The target is an acyl carrier protein from Streptomyces.

Target sequence: MASDREELLTQLTEFVQERLLSEPDPQGLAPDTPLLEWGILTSMNTAQLLTYIRDELGTNIPPTELTGTNFQNLDSITDLVLTLR

Starting nanobody, numbered sequentially along the chain: QVQLQESGGGLVQSGGSLRLSCAASRNILSLNAMGWYRQAPGNQRELVASIASSGSTHYVDSVKGRFTISRDIAENTVYLQMNSLNPEDTAVYYCKGIMQEGDKAVSYWGKGTQVTVSS

Here is the predicted structure of the unmutated complex.
């Protein structure tokens, strides 16, 4: 069985590939890809991600955790969600 | 649609230098970011360096101090200056660009240019 972290990382990766990119980019999206610098994650679509995390993954991220460090890449987002579970 | 064309790859001795170029078919300031990835045989493609439309740059640790990303806005070209090359830098280097299209990002890739560093 995949670990809880592996499963969560997979779910978040699929969300980015399916919802934030117009076509999947498996070669350009790794857990350490800098989502903010590449403009994959923006202020506009961060709300979509937070809604997904709340509604599908069951985690509310408090506003104090909405930082560039926490949302830098898929690894940091995954770790944040795990911490808040 | 954006077309990206890399050039400048080749064979170089360890300790040598190369400069890669990536020409874009559109104004590079209209892209969120551009950058360089590399893929060695048997490995996944990895980010090397990027430059945002703002001019902010990012480098992975393994190339800091040796590689410099830059751009010429008038020529719609991004460069990667690679100094102090070692055999571990051997890879196909790909240019990537990201353009915002509505609330989604669109990725564009070049075809790649081979860099081979001999010992």
């Amino acid at each position: 069985m995949a670990s809880d972290r592996e499963e969560l990382l997979t779910q978040l990766t699929e969300f980015v590939q399916e919802r934030l990119l117009s076509e999947p980019d498996p070669q350009g999206l790794a857990p350490d890809t800098p989502l903010l610098e590449w403009g994959i994650l923006t202020s506009m679509n961060t709300a979509q991600l937070l809604t997904y995390i709340r509604d599908e993954l069951g985690t509310n991220i408090p506003p104090t955790e909405l930082t560039g460090t926490n949302f830098q890449n898929l690894d940091s987002i995954t770790d944040l969600v795990l911490t808040l579970r | 649609q954006v077309q990206l064309q890399e050039s400048g790859g080749g064979l170089v001795q360890s300790g040598g230098s190369l400069r890669l170029s990536c020409a874009a078919s559109r104004n590079i300031l209209s892209l969120n970011a551009m950058g360089w990835y590399r893929q060695a045989p048997g490995n996944q493609r990895e980010l090397v360096a990027s430059i945002a439309s703002s001019g902010s740059t990012h480098y992975v640790d393994s190339v800091k101090g040796r590689f410099t990303i830059s751009r010429d806005i008038a020529e719609n070209t991004v460069y990667l200056q690679m100094n102090s090359l070692n055999p571990e830098d051997t890879a196909v280097y790909y240019c990537k660009g990201i353009m915002q299209e509505g609330d989604k990002a669109v990725s564009y890739w070049g075809k790649g240019t081979q860099v081979t560093v001999s010992s």

All structures and effects here are computed rather than measured, with each outcome drawn from comparing predicted interfaces.

## Variant 1: I98K

What does I98K do in the nanobody's CDR3?

Result: It is predicted to bind far more weakly than the starting design, our first reference. I98 rests against target W38 and I40, and with lysine the model cannot place the nanobody reliably. This greasy patch probably tolerates a charge poorly.

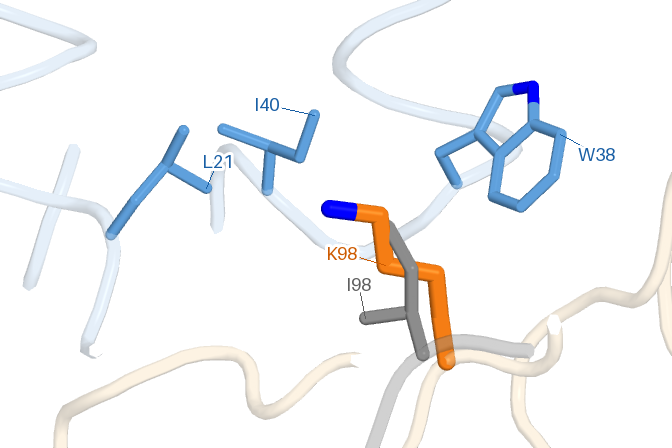
I98K beside target L21, W38 and I40, with the old side chain gray, the new one orange and target residues blue. Here and below, any dashes link polar atoms that lie close in one sampled model; the description keeps to bonds found in a majority of the models.

## Variant 2: N32G+K104G

What happens with N32G+K104G, in CDR1 and CDR3?

Result: Computed binding goes down. Binder N32 contacts target G39, and binder K104 lies along target L20, L21 and S22. Glycine removes both side chains and adds flexibility. The placement becomes uncertain, and either mutation could be responsible.

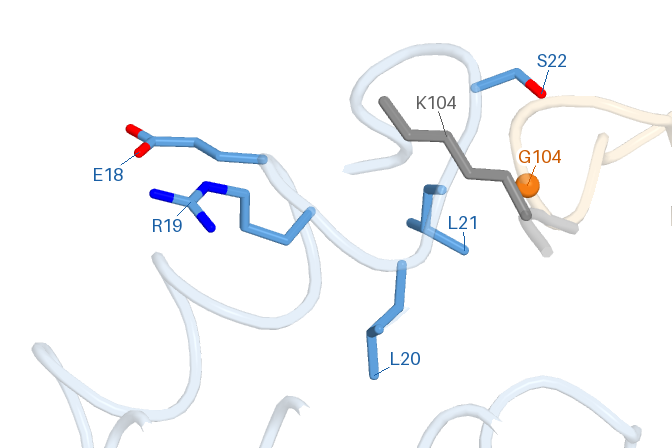
K104G near target residues E18 through S22.

## Variant 3: K104S

How does K104S fare by itself?

Result: It is computed to be strongly unfavorable, with no dependable complex. Lysine's long hydrocarbon stem may cover target L20, L21 and S22 in a way that neither serine nor glycine can.

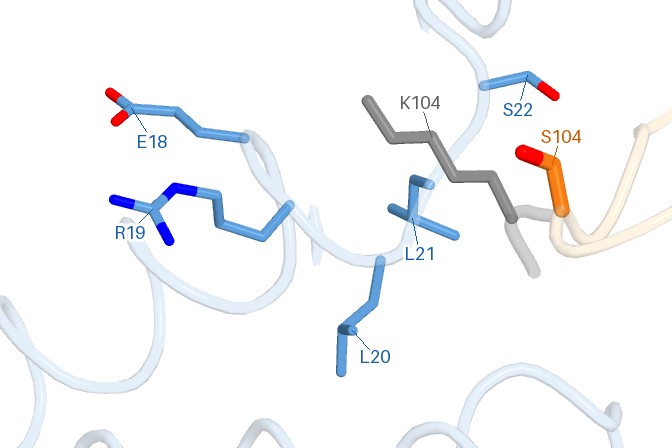
K104S near target residues E18 through S22.

## Variant 4: N32R+A52N

What about N32R+A52N, in CDR1 and CDR2?

Result: This variant is predicted to bind better and becomes the reference. R32 still meets target G39, and N52, like the alanine, only grazes target E37. Binder D103 gains a backbone hydrogen bond to target N45. The local contacts don't explain the gain or show which mutation matters.

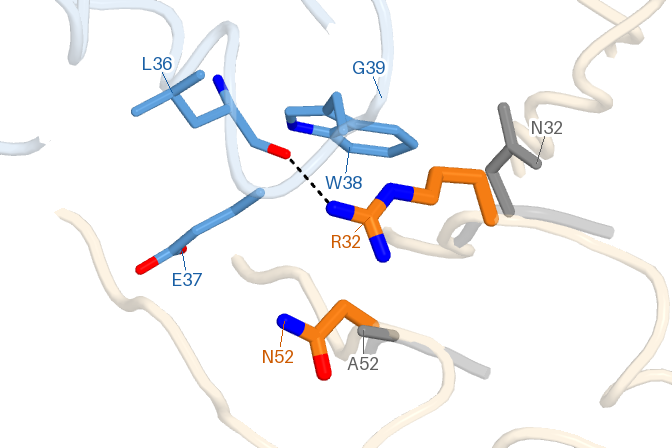
N32R+A52N with target L36, E37, W38 and G39.

## Variant 5: S50N

What does S50N do in CDR2?

Result: Computed binding goes up, and the mutation is carried forward. Both side chains touch target W38, but nearby framework residue L47 now regains contact with target P34 and W38. The larger asparagine may help this face of the nanobody settle around the tryptophan.

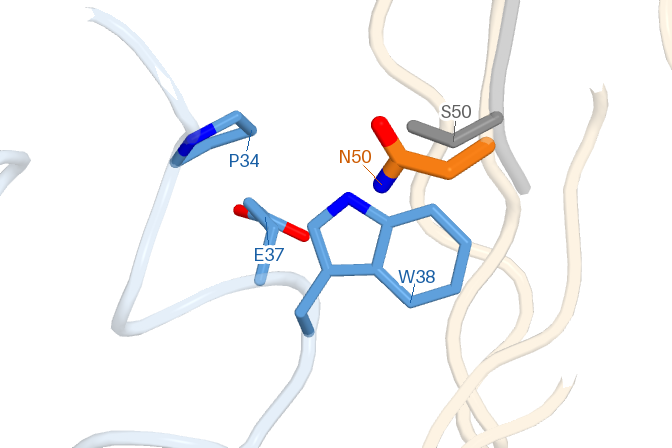
S50N beside target P34, E37 and W38.

## Variant 6: R32Y+A33S

How does CDR1 respond to R32Y+A33S?

Result: The pair is predicted to bind much worse. In the reference, R32 meets target G39 and A33 meets target W38, while the variant has no trustworthy placement. The bulky ring or the new hydroxyl beside the tryptophan could be at fault.

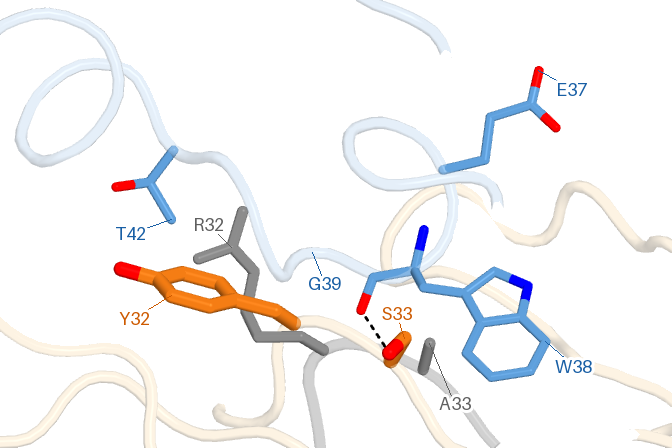
R32Y+A33S near target E37, W38, G39 and T42.

## Variant 7: K96Y+A105W

What do the CDR3 aromatics of K96Y+A105W do?

Result: Computed binding drops sharply, and the model finds no convincing complex. Binder K96 forms a salt bridge with target D25, hydrogen bonds to the G28 backbone and leans on W38. Binder A105 pairs its backbone with target L20 and S22. Losing the charge or crowding that pairing could each hurt.

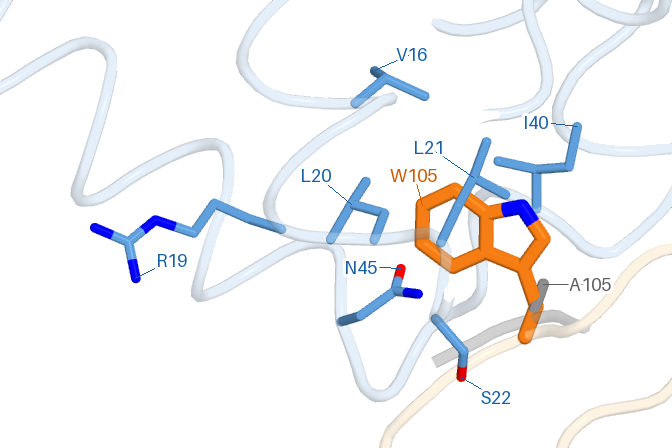
A105W laid onto the reference pose, near target L20, L21, S22 and I40.

## Variant 8: N50I+A105Y

Does N50I+A105Y change the picture?

Result: Predicted binding is about the same, so the reference stays. I50 reaches target P34 and E37 as well as W38. Y105 keeps the backbone pairing, touches target I40 and hydrogen bonds to the G39 backbone. Binder D103 loses its bond to target Q48. A large ring can fit at 105, but these extra contacts bring no net gain.

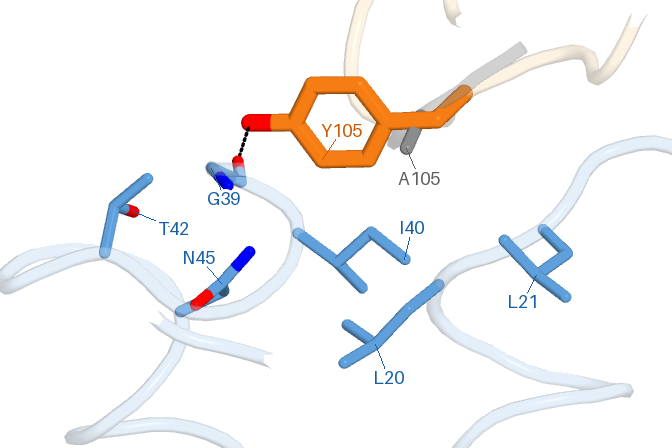
A105Y among target L20, L21, G39 and I40.

## Variant 9: N50Q+A105L

What about N50Q+A105L at the same positions?

Result: This combination is computed to be highly unfavorable. With the placement in doubt, neither position 50's contact with target W38 nor 105's backbone pairing is assured. Size alone seems an unlikely cause at 105, where tyrosine fit, but the mutations cannot be separated.

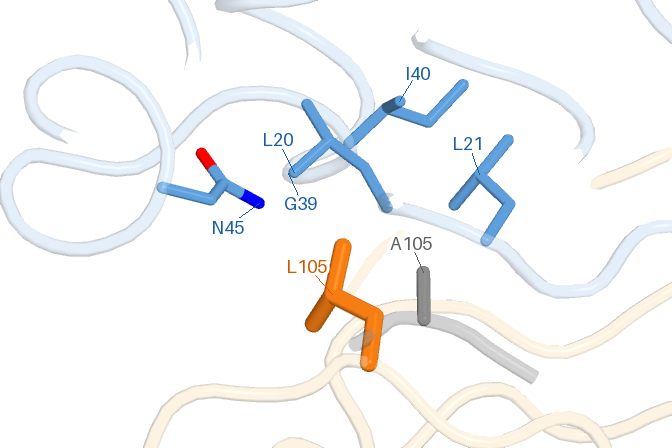
A105L among target L20, L21, G39 and I40.

## Variant 10: R32N+S107N

What happens with R32N+S107N, in CDR1 and CDR3?

Result: The variant is predicted to bind more weakly. N32 hydrogen bonds to target G39's backbone and touches T42. N107 trades serine's bond to target D25 for one to E23. The nanobody shifts, separating its A33 from target W38 and its Y37 from target G28, which may outweigh the new bonds.

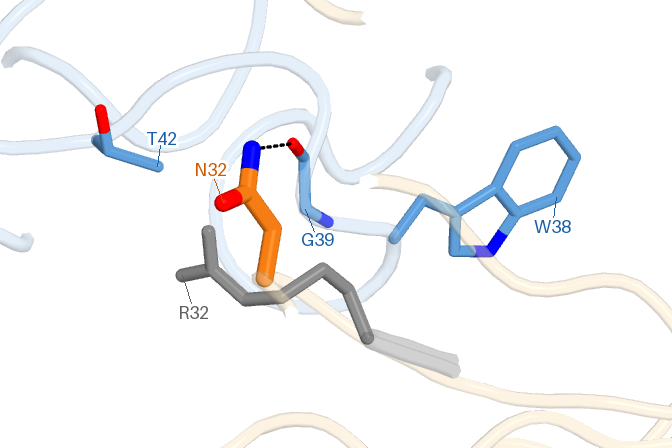
R32N near target W38, G39 and T42.

## Variant 11: N50S+N52S

How does CDR2 take N50S+N52S?

Result: Computed binding falls steeply. S50 still touches target W38, but S52 lacks the hydrogen bond to target E37 that N52 makes in the current reference. Binder L47 and H58 also lose target P34. Serines may be too short to support this edge of the interface.

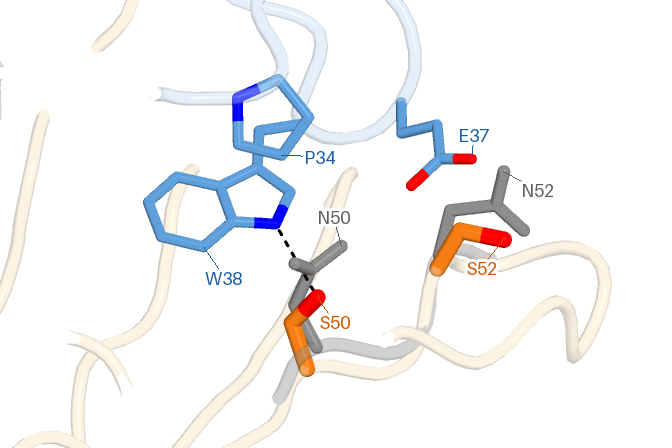
N50S+N52S beside target P34, E37 and W38.

## Variant 12: K96Y

What does K96Y do alone?

Result: It is predicted to bind far worse, with no reliable placement. Tyrosine cannot reproduce the salt bridge to target D25, a likely cause. This mutation is enough to account for variant 7, leaving the effect of A105W unknown.

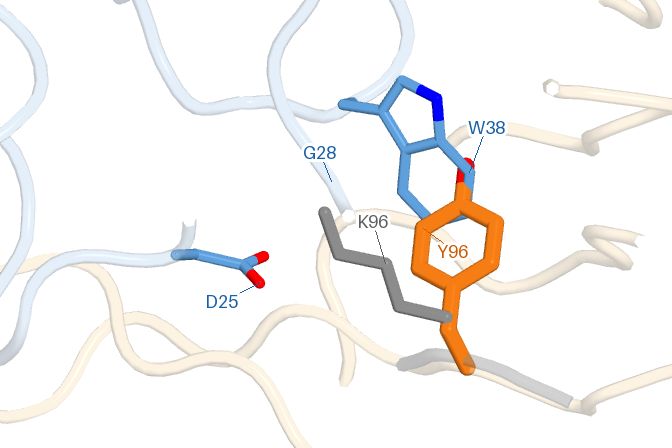
K96Y laid onto the reference pose, with target D25, G28 and W38.

## Variant 13: S56D+V106I

What is the effect of S56D+V106I, in CDR2 and CDR3?

Result: It is computed to be roughly neutral and is not kept. S56 only brushes target E37, and D56 has no consistent partner. I106 makes fuller contact with target S22 than valine does, and binder E101 gains a hydrogen bond there. Both mutated positions appear peripheral.

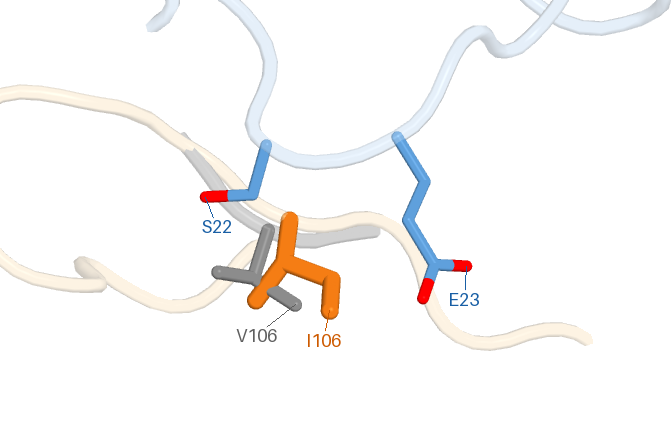
V106I beside target S22 and E23.

## Variant 14: D103N+A105I

How does CDR3 respond to D103N+A105I?

Result: Computed binding hardly moves, and the reference stands. N103 gives up aspartate's hydrogen bond to target Q48. I105 retains the backbone pairing and adds hydrophobic contact with target L21 and I40, while binder K96 loses its bond to target G28. Gains and losses may cancel.

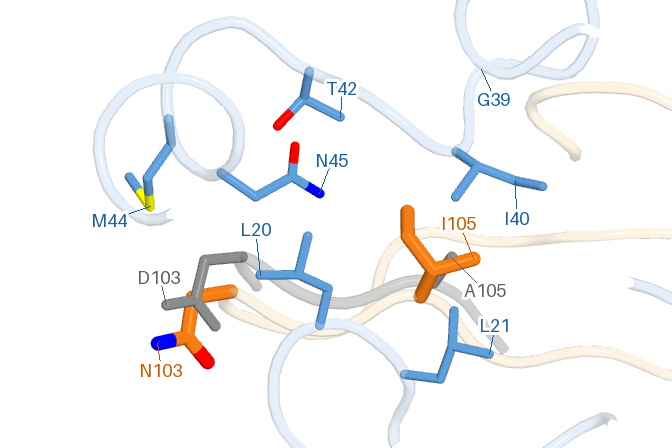
D103N+A105I with target L20, L21, I40 and M44.

## Variant 15: N52S+S107D

What does N52S+S107D do?

Result: It is predicted to bind much more weakly, and the complex is poorly defined. Binder N52 normally hydrogen bonds to target E37, and binder S107 to target D25. Serine may fall short of the first, while aspartate would put like charges together at the second.

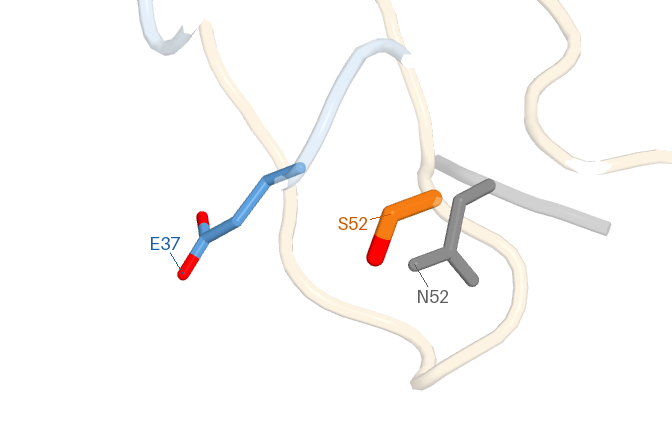
N52S beside target E37.

## Variant 16: A105I

How does A105I fare on its own?

Result: Predicted binding is essentially unchanged, so the reference keeps alanine. Isoleucine again reaches target L21 and I40, and binder N50 and K104 gain hydrogen bonds to the target backbone at E37 and R19, respectively. Possibly offsetting this, binder D103 loses target Q48 and K104 loses L20.

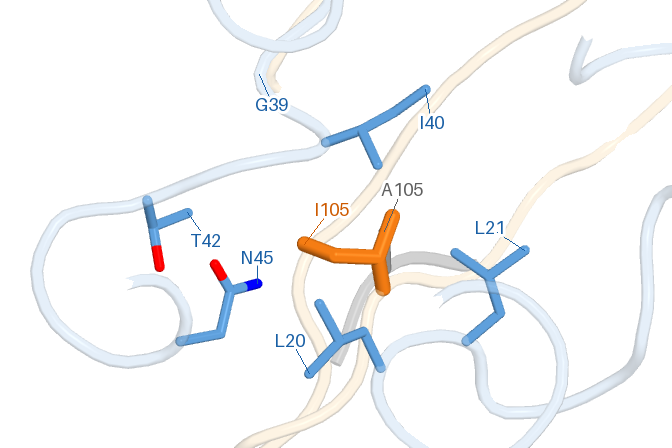
A105I among target L20, L21, G39 and I40.

## Variant 17: M34V+N52Y

What happens with M34V+N52Y, in CDR1 and CDR2?

Result: The pair is computed to be very unfavorable, leaving the placement unresolved. Binder M34 only skims target W38, whereas N52 hydrogen bonds to target E37. Tyrosine may be too bulky there, or valine may disturb the nanobody's own packing.

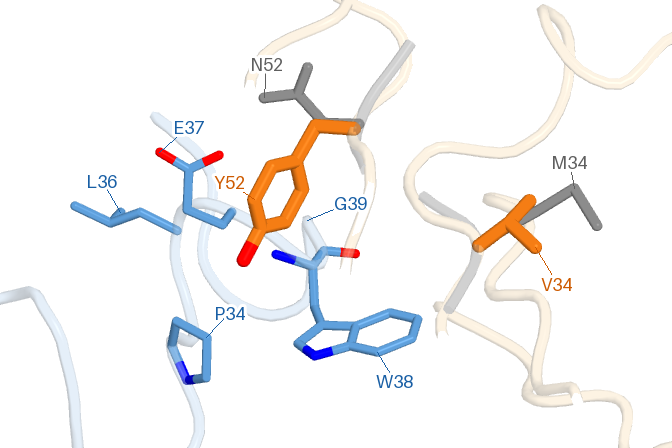
M34V+N52Y laid onto the reference pose, near target P34, E37 and W38.

## Variant 18: R32N+A105I

What does R32N+A105I do?

Result: This variant is predicted to bind more tightly and becomes the reference. N32 adds a hydrogen bond to target G39's backbone, while I105 contacts target L21 and I40 and keeps its backbone pairing. Since A105I alone is neutral, asparagine appears to supply the gain, at least alongside isoleucine. That also casts suspicion on S107N in variant 10.

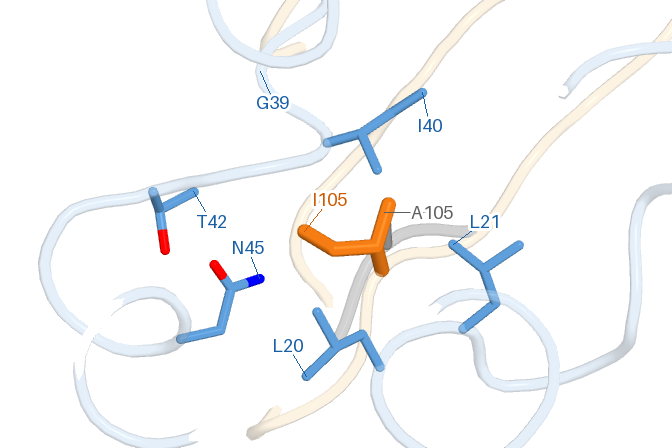
A105I among target L20, L21, G39 and I40.

## What this target wants

Variant 18 is the best design overall, predicted to bind far better than the start and with a confidently modelled interface. It carries S50N+A52N+A105I, with position 32 back to its original asparagine.

Final sequence: QVQLQESGGGLVQSGGSLRLSCAASRNILSLNAMGWYRQAPGNQRELVANINSSGSTHYVDSVKGRFTISRDIAENTVYLQMNSLNPEDTAVYYCKGIMQEGDKIVSYWGKGTQVTVSS

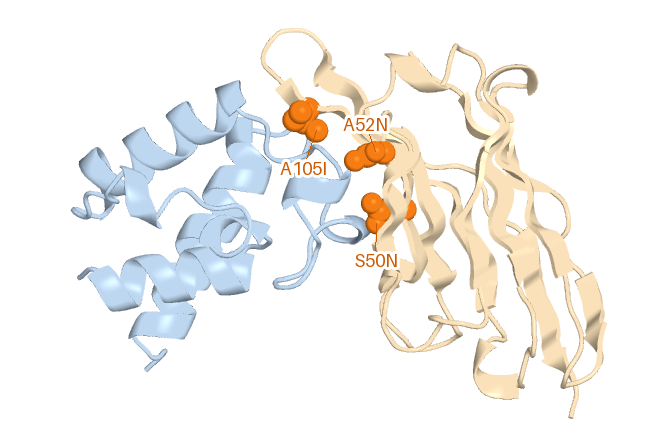
The final complex, with the target pale blue, the binder pale orange and side chains that differ from the start as orange spheres.

The predictions favor surrounding target W38, here with binder A33, Y37, L47, N50, K96 and I98. Position 98, which also meets target I40, suits a hydrophobic side chain. Target D25 calls for a positive charge at binder 96 and neutral hydrogen bond donors at S107 and W109.

Asparagines at binder 32, 50 and 52 suit the target's E37 to G39 stretch, offering hydrogen bonds from compact side chains. In CDR3, the predictions favor the long lysine at 104 and backbone pairing between 105 and target L20 and S22. That pairing accommodates alanine, isoleucine or tyrosine, though extra contact alone does not raise computed binding.

The clearest things to avoid are lysine at 98, tyrosine at 96 and a short side chain at 104. Replacing N52 or S107 also looks risky, although those replacements appear only alongside other mutations.